# Helices and a tail on a putative glucose-6-phosphate 1-epimerase

How can a small protein cover exposed hydrocarbon while satisfying the charges and backbone groups scattered around it? That is the problem posed by this site on a putative glucose-6-phosphate 1-epimerase from Gemmatimonadota. Every structure and outcome here is computed, and none rests on a binding measurement.

Target sequence: MTPPIVPGKNGMSTLLLSHPSGSSADVYLNGAHVTSWIPAGGKEVLFMGKTATFAPGDPIRGGIPVVWPQFANLGALPQHGFARKTEWQLGENADSGDDPSSVKLILVDDHRTRELWPYHFRTELTVSIDDKSLTVKLDAFNTGDELFSFTAGLHTYIAVADIRESAIRGFTGKWYLDKTQGGNETKDEAKKLVISDETDRVYLKAPKKVEVEDRGNDRRIEIRATGFKDAVVWNPWAEKVTGFIGLDTDDYTRMVCVEAAQIGSPVELKPSTSWSGSQILAIV

Starting binder, a 65-residue minibinder: MLTPEEQEEDARLNAAFWAAASEQHRQRAAAGIEPDDDTDDSELPVYRPHVEVLAQLLRLHADDR

The binder meets the target through two helices, their connecting loop and a C-terminal tail. Each mutant is built on the incumbent, the best design so far, and compared with it. Swaps always refer to the binder and carry forward only when a mutant takes over.

## Helix 1 and the tail

A21L/L44I is predicted to bind far more weakly, with no reliable placement on the target. Binder A21 in helix 1 rests against target P266, while loop residue L44 hydrogen-bonds through its backbone to target K205. Leucine may be too bulky beside the proline, though the loop swap could contribute.

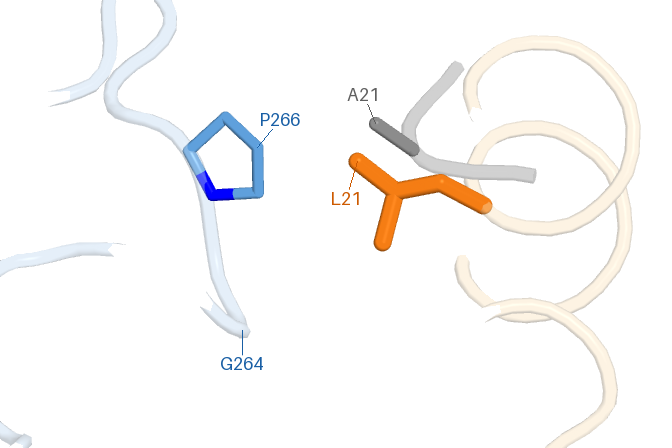
A21L beside target G264 and P266, with the old side chain gray, the new one orange and target residues blue. These views use one predicted model apiece and draw its polar contacts as dashes; the text counts only contacts that most of the models share.

D10L/N14G, both in helix 1, is disfavored by the calculation. Binder D10 only grazes target N73, but N14 hydrogen-bonds to the backbone of target N73 and G75 and leans on L74. Neither replacement keeps a steady contact, and losing the asparagine's amide is the likelier cost.

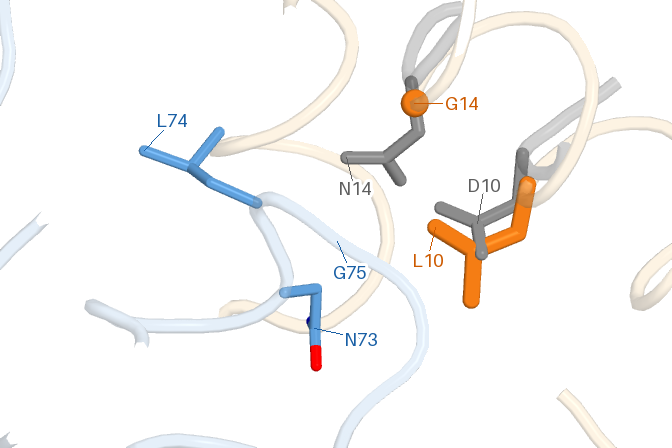
N14G and D10L near target N73, L74 and G75.

H61N/R65H, in the tail, is predicted to bind more tightly and becomes the incumbent. Binder N61 still touches target N73 but gives up the histidine's hydrogen bonds. Binder R65 forms salt bridges with target D200 and E259, yet sits near the positive K179. Its replacement hydrogen-bonds to target H155 and D200 and keeps contact with W234 and F244. Histidine may suit this pocket by offering polar bonds with less repulsion, although the two swaps share the credit.

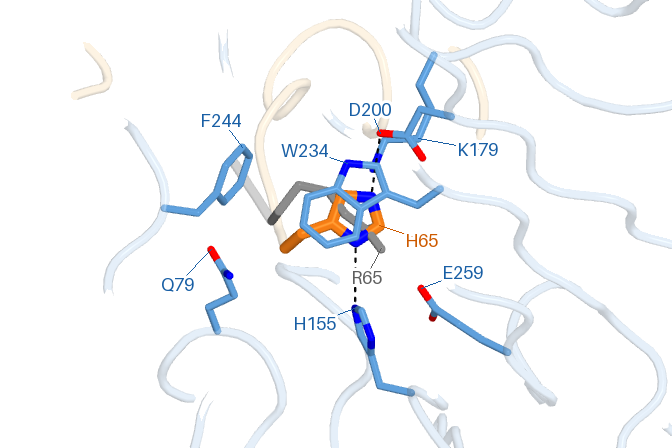
R65H among target Q79, H155, K179, D200, W234, F244 and E259.

## The helical faces and their surroundings

A21G/D37E is predicted to be harmless, ranking about level with the incumbent, which stays. Glycine largely withdraws from target P266, and the loop glutamate loses the backbone hydrogen bond that binder D37 makes to target K229. Neither contact appears essential.

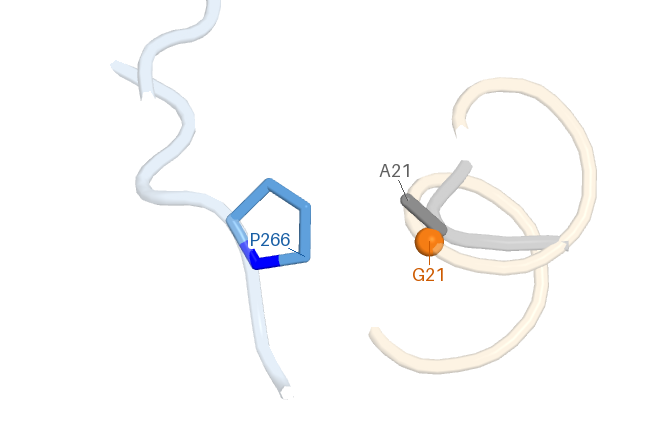
A21G beside target P266.

F17V/V51S comes out far behind in the prediction, without a dependable bound structure. Binder F17 in helix 1 spans target L74 and P266, and V51 in helix 2 covers target L204. Valine has less reach than phenylalanine and serine is polar, so both hydrophobic contacts probably suffer.

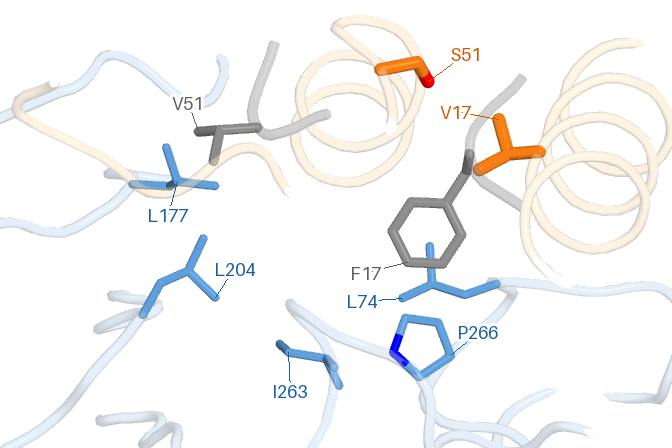
F17V and V51S with target L74, L177, L204, I263 and P266.

F17I/H25W/L58V/D64I is strongly disfavored by the calculation, and its placement is uncertain. Besides losing the F17 ring, the binder loses H25, which hydrogen-bonds to the target's P266 backbone. It also shortens L58, which lies against target L177, K179 and V202, and removes the salt bridge from D64 to target K179. No single swap can be blamed.

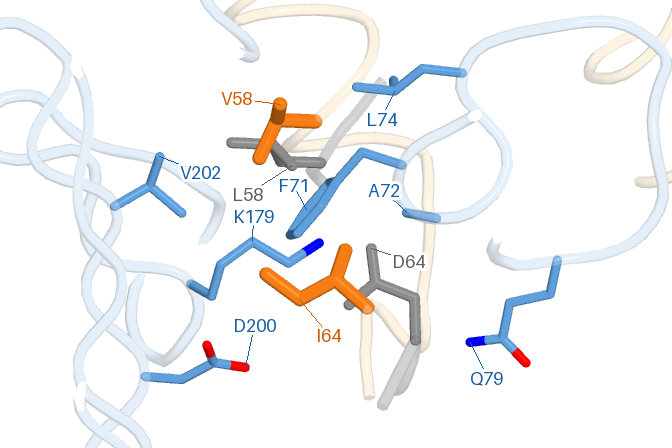
D64I and L58V near target A72, L74, Q79, K179, D200 and V202.

F17K/R48K is predicted to bind much more weakly, and no convincing complex emerges. Lysine could in principle preserve the salt bridge from binder R48, in helix 2, to target E185. The likelier problem is a charge at binder position 17, between the nonpolar target residues L74 and P266.

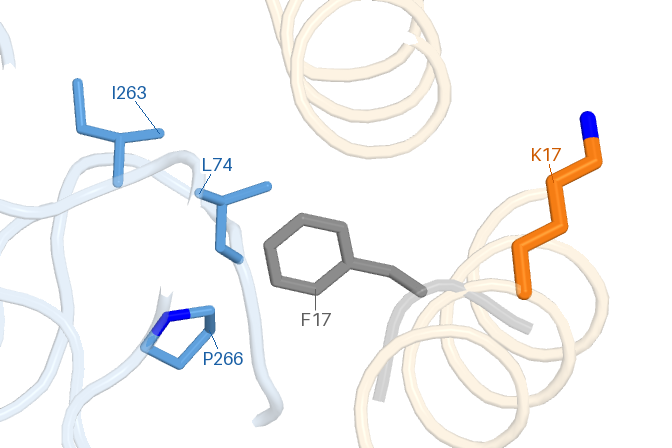
F17K laid onto the earlier design's pose, with target L74, I263 and P266.

F17M/Q24R/D64S/H65R is predicted to be very harmful. Binder M17 reaches target L74 but misses P266, and R24 in helix 1 trades a hydrogen bond with target S265 for one with the G264 backbone. In the tail, S64 bonds to target N73 and gives up the K179 salt bridge. Binder R65 regains its bridges to target D200 and E259, along with its closeness to K179. Added salt bridges evidently do not guarantee a better prediction.

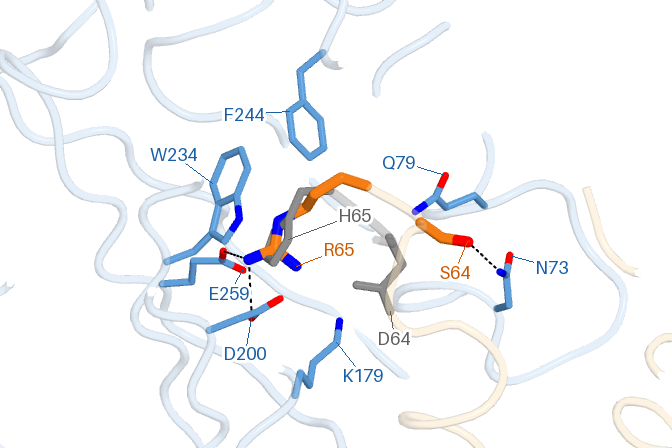
H65R and D64S among target N73, Q79, K179, D200, W234, F244 and E259.

V51T/N61E falls far behind in the prediction and finds no trustworthy pose. Threonine matches valine's shape but brings a hydroxyl to target L204, while glutamate puts a charge where binder N61 touches target N73. Either could be costly if shielded from water.

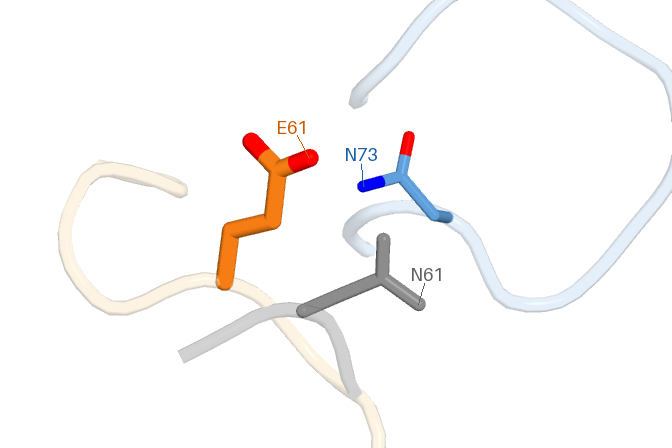
N61E beside target N73.

## Aromatic anchors and polar contacts

W18Y/H25N/A62W/H65Y is predicted to bind more weakly. In helix 1, Y18 keeps the hydrogen bond to the target's L74 backbone but loses tryptophan's contacts with target S149, F150 and T151. Binder N25 lacks the bond to target P266, and W62 in the tail finds no lasting partner. Binder Y65 leaves target D200, W234 and F244 for P59, R61, H80 and R84, suggesting a poor fit in histidine's pocket.

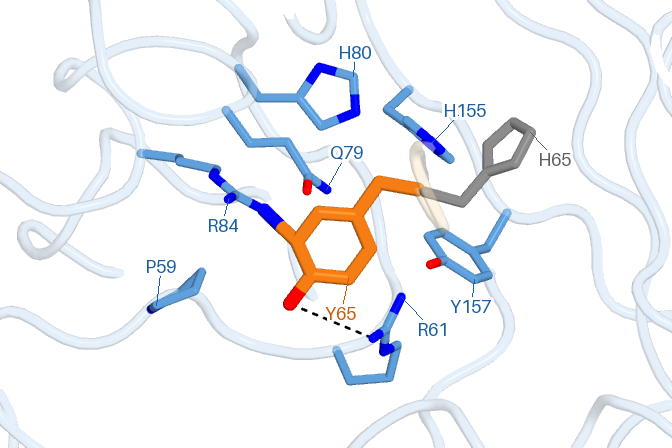
H65Y with target P59, R61, Q79, H80, R84, H155 and Y157.

L58E/A62Q is heavily disfavored by the calculation, with no credible binding arrangement. Binder A62 only brushes the target, so suspicion falls on L58E in helix 2. Glutamate might pair with target K179, but it would also put a charge against the nonpolar L177 and V202.

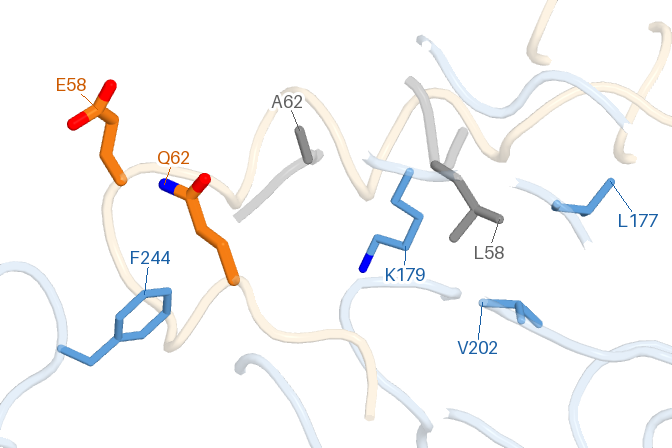
L58E and A62Q laid onto the earlier design's pose, with target L177, K179, V202 and F244.

N14D/R28W, in helix 1, is predicted to bind far more weakly. Binder W28 removes a positive charge near target K229 and touches S265, which looks benign. Binder D14 keeps a hydrogen bond to the target's G75 backbone but loses that to N73. Aspartate lacks asparagine's side-chain donor, a plausible cause that this pair does not isolate.

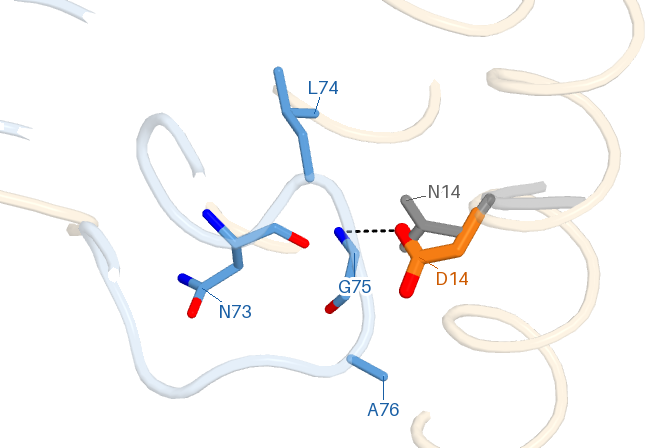
N14D beside target N73, L74, G75 and A76.

R28K/D38E/A55L/D64E comes out about even in the prediction, leaving the incumbent in place. Binder K28 stays near target K229, and E38 in the loop preserves a salt bridge with target K208. In helix 2, L55 gains contact with target L177, K179 and G182, while L58 loses target L177 and V202. The binder's salt bridges from positions 48 and 64 also disappear, so gains and losses may cancel.

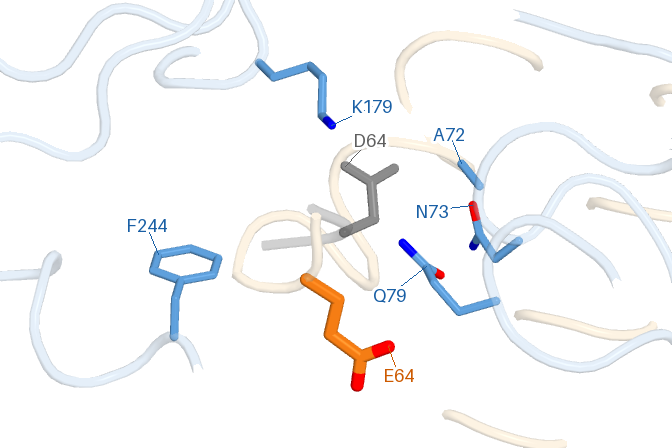
D64E near target A72, N73, Q79, K179 and F244.

W18F/H25R/D40Q/R59D is predicted to be severely harmful, and the binder cannot be placed with confidence. Phenylalanine lacks the ring NH with which binder W18 can bond to the target's L74 backbone. The other swaps disturb hydrogen bonds from binder H25 and R59 to the backbone of target P266 and G182, respectively, and remove the salt bridge from D40 to target K205. Their separate costs are unknown.

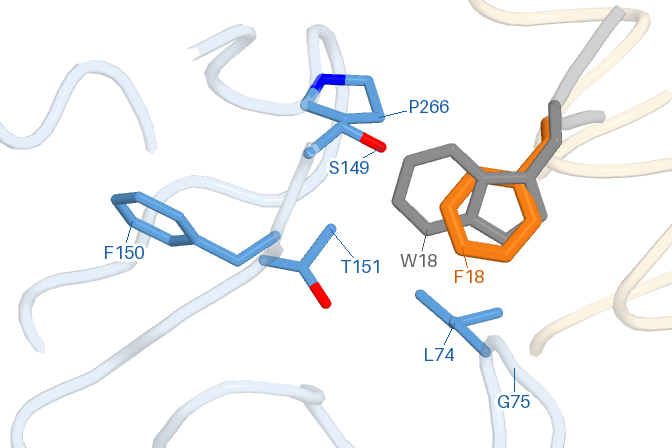
W18F with target L74, G75, S149, F150, T151 and P266.

## The connecting loop and the edges of the site

D40I/Y47E comes out behind in the prediction. In the loop, I40 still touches target K205 but cannot pair with its charge. In helix 2, E47 loses tyrosine's slight contact with target L204, and binder V51 loses that leucine too. Both electrostatics and packing may suffer.

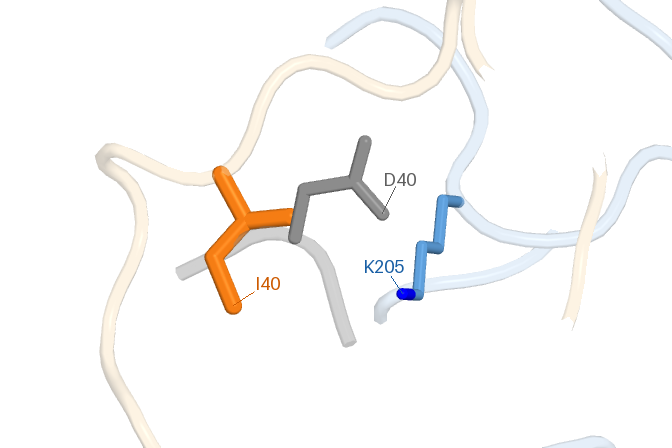
D40I beside target K205.

D40Y/H65Y is disfavored by the calculation. Binder Y40 loses hold of target K205. Binder Y65 again abandons target D200, W234 and F244, this time hydrogen-bonding to R84 and touching P65, H80 and H155. The repeated shift supports the idea that tyrosine fits the original pocket poorly.

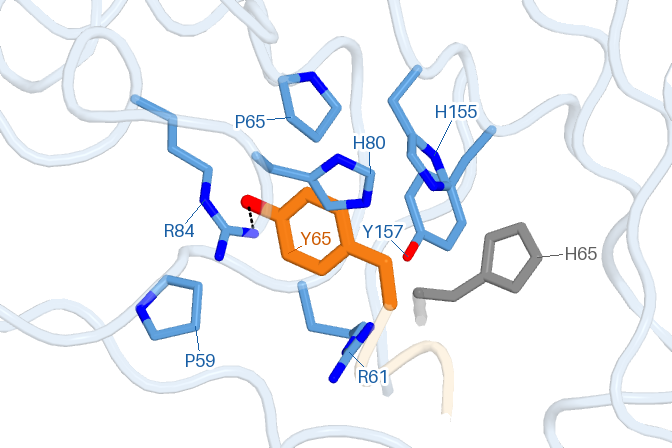
H65Y with target P59, R61, P65, H80, R84, H155 and Y157.

D10N/A20L/H50F/D64A is predicted to bind more tightly and takes over as incumbent. In helix 1, N10 gains a hydrogen bond to target N73, while position 20 has no steady contact before or after. In helix 2, F50 replaces a hydrogen bond to the target's G264 backbone with ring contact across G264 and P266. Binder A64 touches target Q79, shedding both the K179 salt bridge and a like-charge approach to D200. Added hydrophobic cover and reduced repulsion may help, but no swap is tested alone.

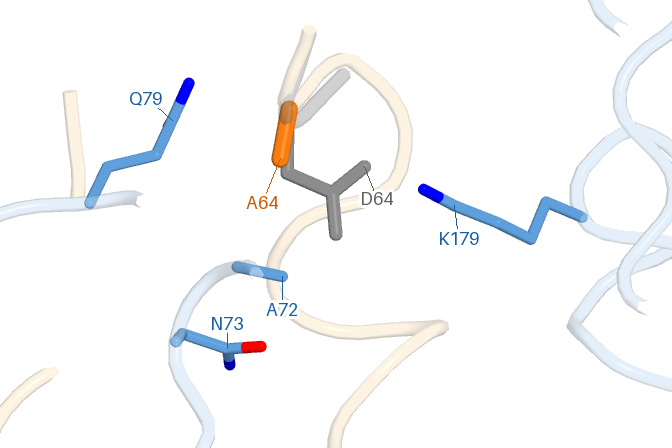
D64A near target A72, N73, Q79 and K179.

## What this target wants

The best design carries D10N/A20L/H50F/H61N/D64A/R65H. It comes out far ahead of the start in the prediction, with a confidently modelled interface.

Final sequence: MLTPEEQEENARLNAAFWALASEQHRQRAAAGIEPDDDTDDSELPVYRPFVEVLAQLLRLNADAH

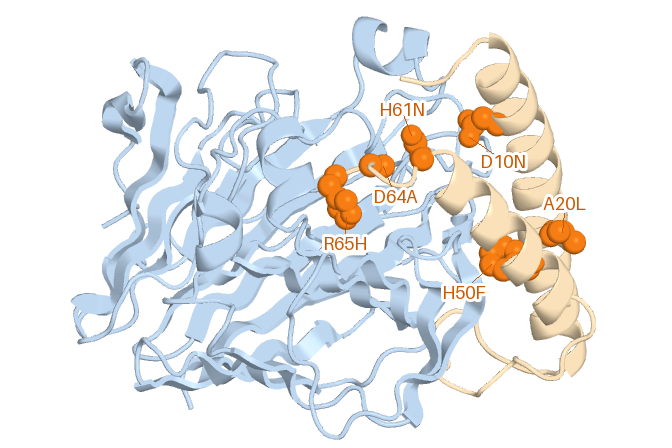
The final complex, with the target pale blue, the binder pale orange and side chains that differ from the start as orange spheres.

Because the swaps come in groups, preferences at single positions remain inferences. In helix 1, the predictions favor binder F17 across target L74 and P266, W18 for broad contact and a backbone hydrogen bond, and a small residue at 21. They also favor N14 and H25, which bond to the target's backbone.

In helix 2, the predictions favor nonpolar side chains: F50 over target P266, and V51, L54 and L58 across the patch formed by target L177, V202 and L204. In the tail, they favor binder H65 among target H155, D200, W234 and F244, and accept the neutral N61 and A64. An acidic loop residue near target K205 also appears useful.

The predictions argue against replacing the binder's F17 or W18 with smaller side chains, adding bulk at 21, putting polar groups at 51 or 58, making 14 or 61 acidic, or placing tyrosine at 65. Salt bridges look more negotiable than hydrophobic fit and well-placed hydrogen bonds.